Mutating a minibinder against a cyanobacterial TNase-like protein

A lone histidine, carried on a helix, stands beside the strands and loops that form the rest of the binding site. The target is a TNase-like domain-containing protein from Cyanobacteriota, and the binder is a helical minibinder of 76 residues. Nothing here is measured: all structures and effects on binding are computed predictions.

Target sequence: MKRIAAALLMALALPFSSRAELQSVRVLSISNAQQLLVELEGQGRAVRLACLQAPRRSQTPWSTQASGAVHALVKVGDPALFELRSRDVYGRLVGRLLIDGEDLGAALIRQGAVVAWDGFLGRCDDLDYSTLEREAASGGRGVWSAQPPFERPWDVMEREGDGEP

Starting binder: MTPPRQQLLEDLKDIFDYFKKNGLSSELELEAIKLVVDGAKKDLNDDWKEDIIEIIKDGRGVSKEEAKKILDEMLS

Co-folded model of the target and the binder:
């Protein structure tokens, strides 16, 4: 009997498209509850978390509690995956950070530490952040426990100007 | 409008405030400063070292001589 060597040419056309947006980064510093500094490709870069808004600095104690929530989830030196969504006019990267496979922005919204917001450079349609916010609000978590009720940060910004959280 | 120098000032101040507030190691702080400066220095003018010295001085609340030592250590 003659051996038929079927050479299985595995043309491994592995798709890259489903994962093309994730870049490895390392946390360098935490600026506030919506901005971090990361190492990306050997350079320090500012990252603004997409599709959310932290309490303004004047919104005590919620601004401080939002900072505390980030510190509980993120440490200097942590590896993360970064999903770029936009760039602002000052070169700041706008996107998502995944730490231990978990979306940092989503975690902050679930706690009611920050609010969902699609008005900063857009690109939020594929996220469930408004649903996570409704769940946090229903559970009275974080800012959703406030008495009187928590004022949306963009309404505070309109009254007080475009200051930082 | 915020020029590239102003953005670098803000980023370094954020590093200084965060590391001081949380009592984090100076070695990690120096690394963060170096990476941010390396990313920004191509957009700065020939006097960028003096600008960095002033930012370190003001942000850390140290003397100009100490700020210069930190820059020298960063570049070594």
């Amino acid at each position: 009997m003659k051996r038929i060597a079927a050479a299985l040419l595995m043309a491994l056309a592995l798709p890259f498209s489903s994962r093309a947006e994730l870049q490895s980064v390392r946390v360098l510093s935490i600026s506030n509850a919506q901005q971090l500094l990361v190492e990306l490709e050997g350079q320090g870069r500012a990252v603004r978390l997409a599709c959310l808004q932290a309490p303004r600095r004047s919104q005590t104690p919620w601004s401080t509690q939002a900072s505390g929530a980030v510190h509980a989830l993120v440490k200097v030196g942590d590896p993360a995956l970064f999903e770029l969504r936009s760039r602002d006019v000052y070169g700041r990267l706008v996107g998502r950070l995944l730490i231990d496979g978990e979306d940092l922005g989503a975690a902050l919204i679930r706690q009611g530490a920050v609010v969902a917001w699609d008005g900063f450079l857009g690109r939020c349609d594929d996220l469930d952040y408004s649903t996570l916010e409704r769940e946090a609000a229903s559970g009275g978590r974080g800012v959703w426990s406030a008495q009187p009720p928590f004022e949306r940060p963009w309404d505070v910004m309109e009254r007080e100007g475009d200051g930082e959280p | 409008m915020t020029p590239p120098r102003q953005q670098l000032l803000e980023d370094l101040k954020d590093i200084f405030d965060y590391f001081k507030k949380n009592g984090l190691s100076s070695e990690l702080e120096l690394e963060a400063i170096k990476l941010v400066v390396d990313g920004a220095k191509k957009d700065l003018n020939d006097d960028w070292k003096e600008d960095i010295i002033e930012i370190i001085k003001d942000g850390r609340g140290v003397s100009k001589e100490e700020a210069k030592k930190i820059l020298d250590e960063m570049l070594s």

On binder helix 1, Asp11 and Ile15 rest against target Leu37, Asp14 hydrogen-bonds to target Ser31, Tyr18 reaches target His71, and Phe19 meets target Val76. On helix 2, Glu31 forms a salt bridge with target Arg26, while Leu35 and Val36 lie by target Gly44. Each mutant is made from and compared with the best design so far, called the parent sequence.

If V36H is introduced, binding is predicted to suffer badly. Binder Val36 sits against target Gly44, whereas the histidine lies on target Ser29 and Ile30, hydrogen-bonding to the serine and the isoleucine backbone. The binder docks differently, perhaps because a larger, polar ring fits poorly beside the glycine.

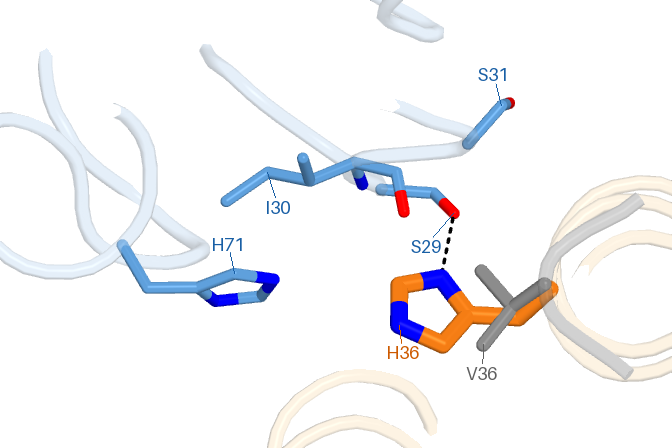
V36H near target Ser29, Ile30, Ser31 and His71, with the old binder overlaid on the new pose; the old side chain is gray, the new one orange and target residues blue. Here and below, any dashes link polar atoms that lie close in one sampled model; only those that persist from model to model count as bonds in the text.

With Y18L in place, predicted binding is far weaker than for the parent sequence. Binder Tyr18 spans target Ser29, Ile30, His71 and Val76. In an altered pose, the leucine keeps Val76 but otherwise meets target Arg26 and Gly77. Hydrophobicity alone seems a poor substitute for the broad ring and its hydroxyl.

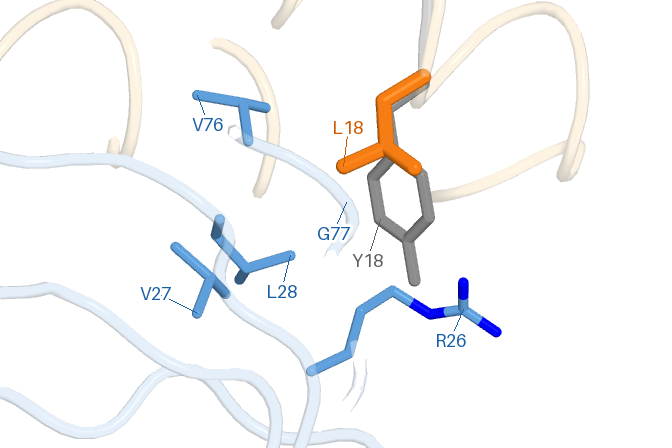
Y18L with target Arg26, Val76 and Gly77, the old binder overlaid on the new pose.

Swapping in D11L and G39L is expected to leave a much weaker binder. In the parent sequence, Asp11 lies on target Leu37 and Gly39, on helix 2, just grazes target Gln43. The mutant cannot be placed reliably on the target. Added bulk may be the trouble, at either position or both.

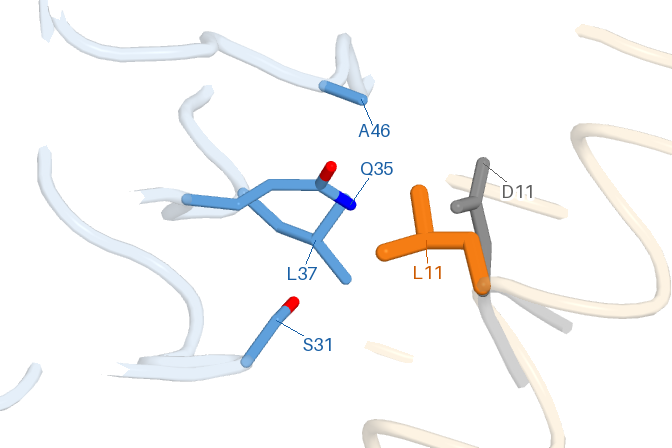
D11L with target Ser31, Gln35, Leu37 and Ala46, the mutant overlaid on the earlier pose.

In terms of predicted binding, Y18N makes the binder far inferior to the parent sequence. The binder repositions, and the tyrosine's broad contact shrinks to a faint touch on target Ile30. Asparagine can hydrogen-bond, but is probably too short to cover this patch.

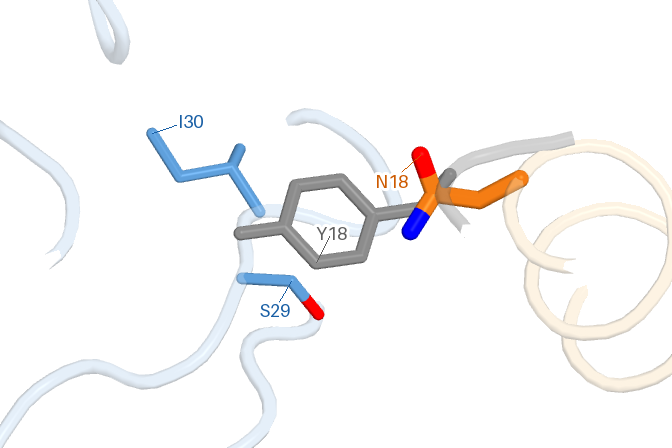
Y18N with target Ser29 and Ile30, the old binder overlaid on the new pose.

For the modelled complex, L24V with A32P is an affinity-reducing change. Binder Leu24, in a loop, brushes target Val76, while the valine finds no lasting partner. On helix 2, Ala32 only skims target Leu28, whereas the proline presses on target Leu37, Gly44 and Arg45 in a different pose. Proline may distort the helix, though the two mutations are not separated.

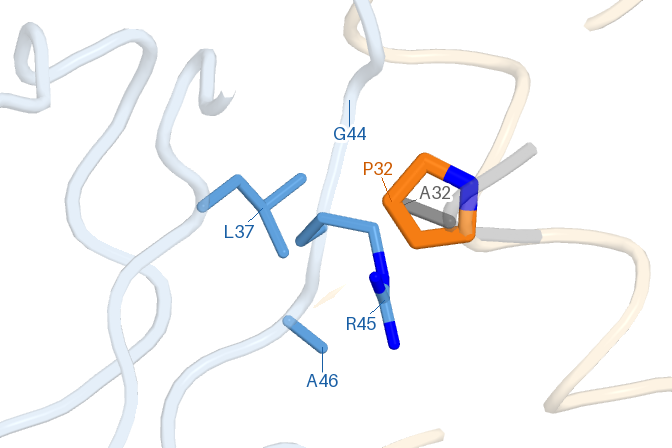
A32P with target Leu37, Gly44, Arg45 and Ala46, the old binder overlaid on the new pose.

The binder with I15K and Y18Q is predicted to bind far less avidly than the parent sequence. Binder Ile15 normally covers target Leu37, and Tyr18 the patch around target His71. With flexible, polar side chains at both positions, no dependable complex emerges, plausibly because too much nonpolar surface is lost.

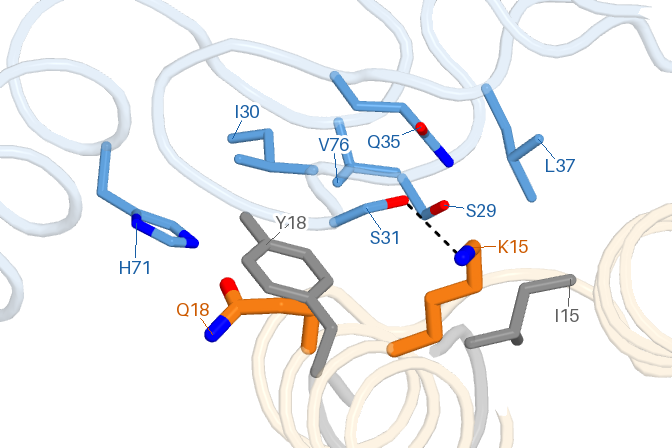
Y18Q and I15K with target residues including Ile30, Leu37, His71 and Val76.

If L12I is introduced, the predicted verdict is a large improvement. Neither leucine nor isoleucine at this helix 1 position holds a contact with the target, so the contacts do not explain the gain. The different branching might adjust how the binder's own helices fit together. L12I is carried forward into the parent sequence.

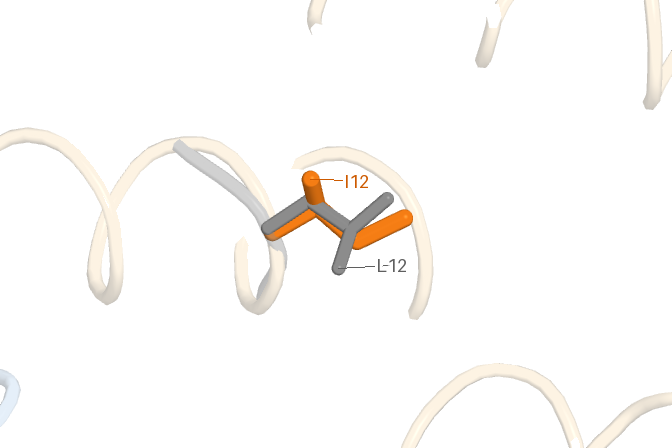
L12I, with no target residue near enough to draw.

With D38K and W48F in place, computed binding is stronger than for the parent sequence. On helix 2, Asp38 grazes target Gln43, and the lysine just as lightly touches target Gly42. Position 48, on helix 3, has no stable target contact with either ring. The charge reversal or the smaller aromatic could be responsible, and both mutations are kept.

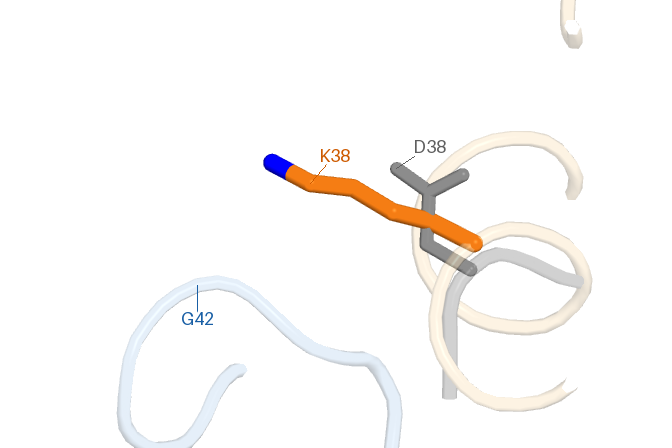
D38K beside target Gly42.

Swapping in Q7E and Y18N is predicted to leave a far weaker binder. In the current parent sequence, Gln7 on helix 1 lies against target Tyr90 and Arg92, while Tyr18 covers target Ile30 and Val76 and hydrogen-bonds to His71. A glutamate could in principle pair with the arginine, but the mutant's placement is too uncertain to tell. Y18N was already damaging alone and may account for the loss.

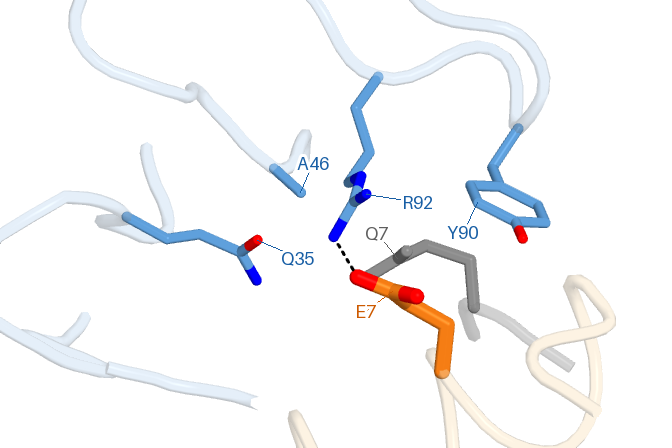
Q7E with target Gln35, Ala46, Tyr90 and Arg92.

In terms of modelled binding, P3T, N22R and A32L together make the binder much inferior to the parent sequence. Binder Pro3 and Ala32 make only glancing contact with target Tyr90 and Leu28, respectively, but Asn22 on helix 1 sits against target His71 and hydrogen-bonds to it. The mutant has no well-defined docking position. Losing that bond and crowding by the larger side chains are both possible causes.

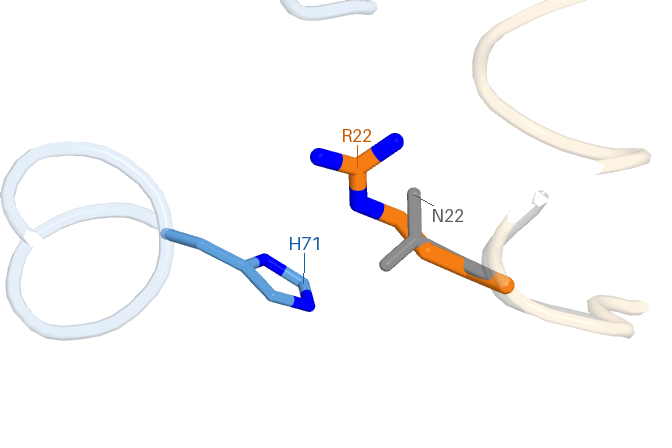
N22R with target His71, the mutant overlaid on the earlier pose.

For the binder in complex with the target, the combination of R5Q, L30I and I56L is predicted to enhance affinity. These positions lie on helices 1, 2 and 3, and none consistently touches the target before or after. Any benefit is presumably indirect and cannot be assigned to one mutation. All three join the parent sequence.

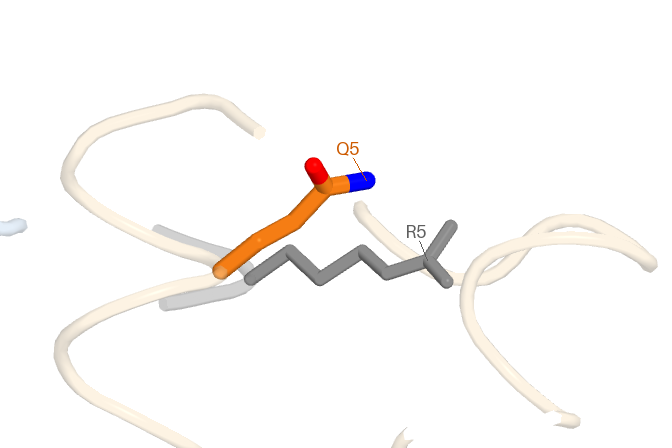
R5Q, with no target residue within drawing range.

The binder with Y18I is expected to bind much less avidly than the parent sequence. Its tyrosine lies across target Ile30, His71 and Val76, and with isoleucine there is no trustworthy bound arrangement. As with leucine, an aliphatic side chain apparently lacks the shape or reach this surface calls for.

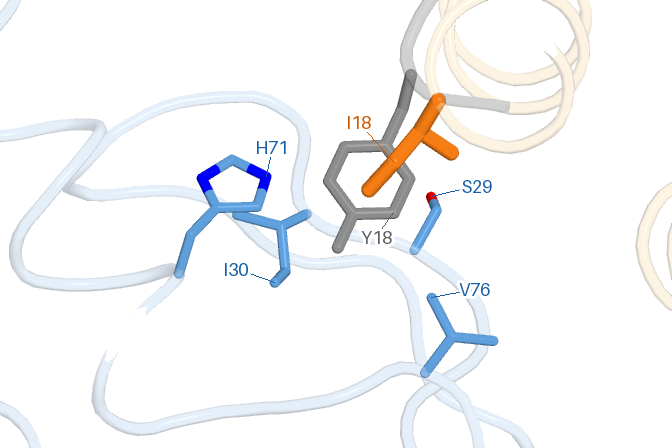
Y18I with target Ser29, Ile30, His71 and Val76.

If Q7I and D11L are introduced, the computed verdict is severe impairment. Binder Ile7 retains target Tyr90 and Arg92 and adds Glu164, while binder Leu11 retains target Leu37 and adds Ala46. Elsewhere, binder Tyr18 trades packing against target His71 for a hydrogen bond, binder Asn22 also gains a bond to that histidine, and binder Val36 moves from target Gly44 to Leu37. These contacts do not readily explain the loss. One possibility is that nonpolar side chains shield nearby polar groups from water without giving them partners.

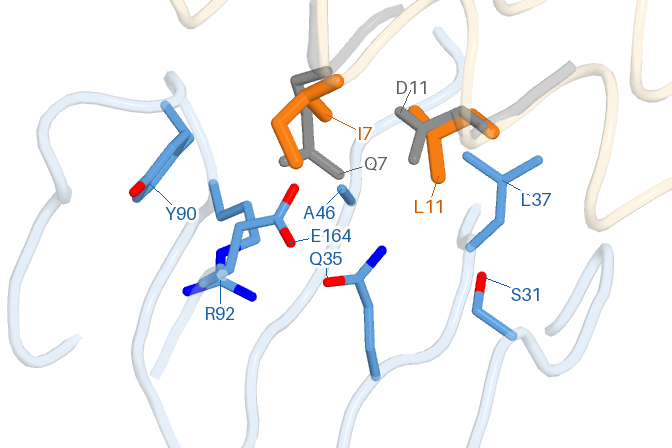
Q7I and D11L with target residues including Leu37, Ala46, Tyr90, Arg92 and Glu164.

With S63T in place, predicted binding is about the same as for the parent sequence. This binder loop residue has no persistent target contact in either form, and threonine keeps the hydroxyl while adding only a methyl group. The mutation is not retained.

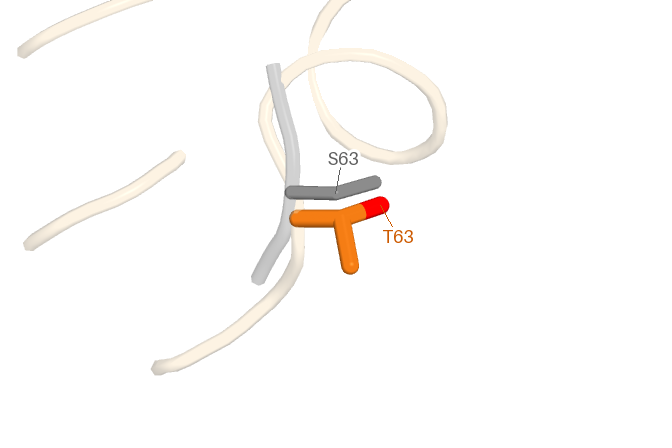
S63T, with no target residue close enough to show.

Swapping in L35V and V36I is computed to leave a far weaker binder. Binder Leu35 nestles against target Leu28, Glu39 and Gln43, and its backbone hydrogen-bonds to that of target Gly44. In a changed pose, Val35 lacks that bond and lies on target Leu37, Gly44, Arg45 and Ala46. Position 36 leaves Gly44 and merely brushes target Gln35 and Ala46. Both mutations preserve hydrophobicity, which suggests that exact shape matters here.

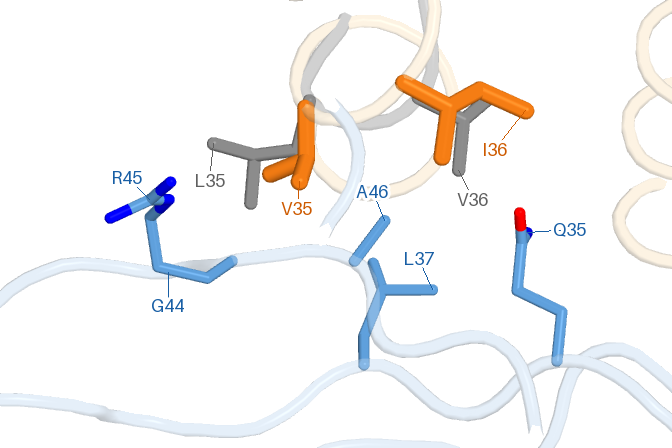
L35V and V36I with target Gln35, Leu37, Gly44, Arg45 and Ala46, the old binder overlaid on the new pose.

In terms of expected binding, I15A, L24K and L35M make the binder inferior to the parent sequence. The binder again sits differently. Ala15 gives up target Leu37 and only skims Ser31 and Gln35, Lys24 loses the light touch on target Val76, and Met35 leaves the leucine's site for target Arg45 and Gly91. Disturbing hydrophobic anchors on both helices is a plausible cause.

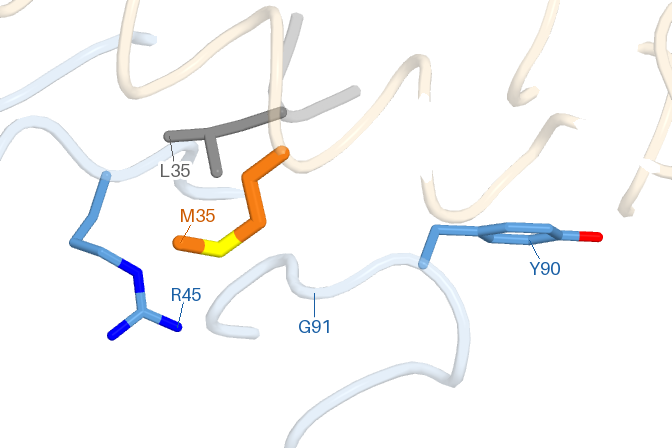
L35M with target Arg45, Tyr90 and Gly91, the old binder overlaid on the new pose.

For the predicted complex, Y18T with L35Y is a strongly affinity-reducing change. In the new pose, binder Thr18 hydrogen-bonds to the backbone of target Ile30 but loses the ring's packing. Binder Tyr35 abandons the site around target Leu28 and Gly44, lying against target Gly91 and Arg92 and bonding to the Gly91 backbone. The new hydrogen bonds apparently do not repay the lost fit.

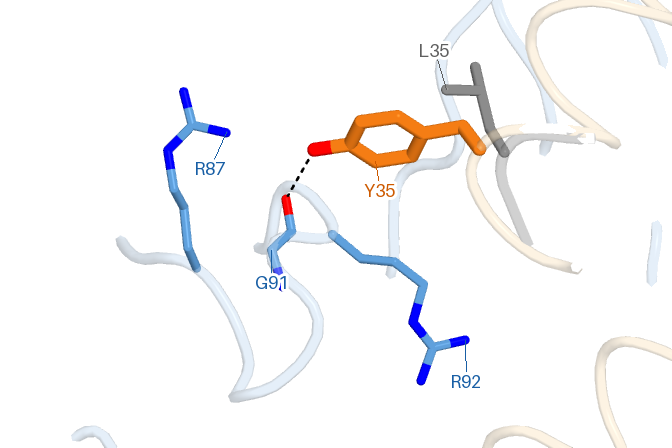
L35Y with target Arg87, Gly91 and Arg92, the old binder overlaid on the new pose.

The binder with M74L is predicted to bind about as avidly as the parent sequence. Neither side chain at this helix 4 position engages the target steadily. Binder Gln7 picks up a contact with target Ala46 without evident benefit, and the parent sequence stands.

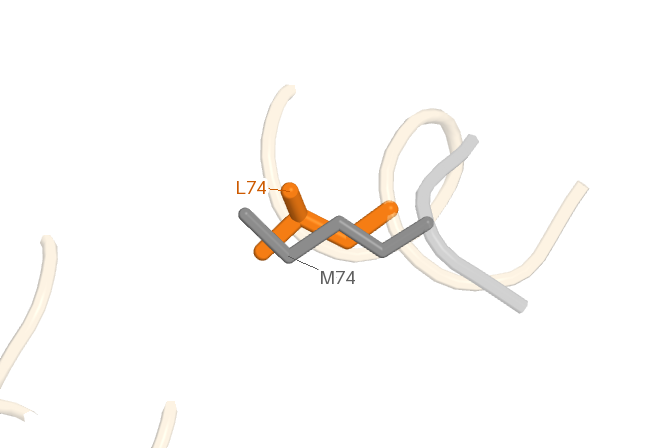
M74L, with no target residue near enough to appear.

The best design overall carries R5Q, L12I, L30I, D38K, W48F and I56L. It is predicted to bind far better than the starting binder, and its interface is modelled with confidence.

Final binder: MTPPQQQLLEDIKDIFDYFKKNGLSSELEIEAIKLVVKGAKKDLNDDFKEDIIEILKDGRGVSKEEAKKILDEMLS

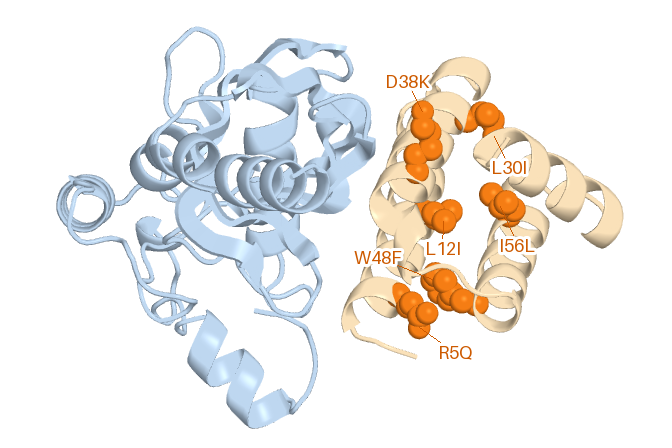
The final complex, with the target pale blue, the binder pale orange and side chains that differ from the start as orange spheres.

Against this target, the predictions most clearly favor tyrosine at binder position 18, spread over target Ile30, His71 and Val76. Leucine, isoleucine and asparagine each fare far worse, although other aromatics are untested. The favored interface also keeps hydrophobic Ile15 on target Leu37, Phe19 on target Val76, compact Val36 on target Gly44, and Leu35 against target Leu28, Glu39 and Gln43, with its backbone bonded to Gly44. Polar binder residues complete it: Gln7 by target Tyr90 and Arg92, Asp11 by Leu37, Asp14 bonded to Ser31, and Glu31 paired with Arg26. Of these positions, only 18 and 36 are probed by single mutations, so the other preferences are less certain.

The predictions disfavor histidine at binder position 36, along with the combinations that replace Ile15 or Leu35, put leucine at position 11, or change Ala32. New contacts made at the cost of the original pose bring no predicted gain here. What the predictions favor is preserving the main contact residues and making mostly conservative changes, such as L12I, away from the interface or at its edge.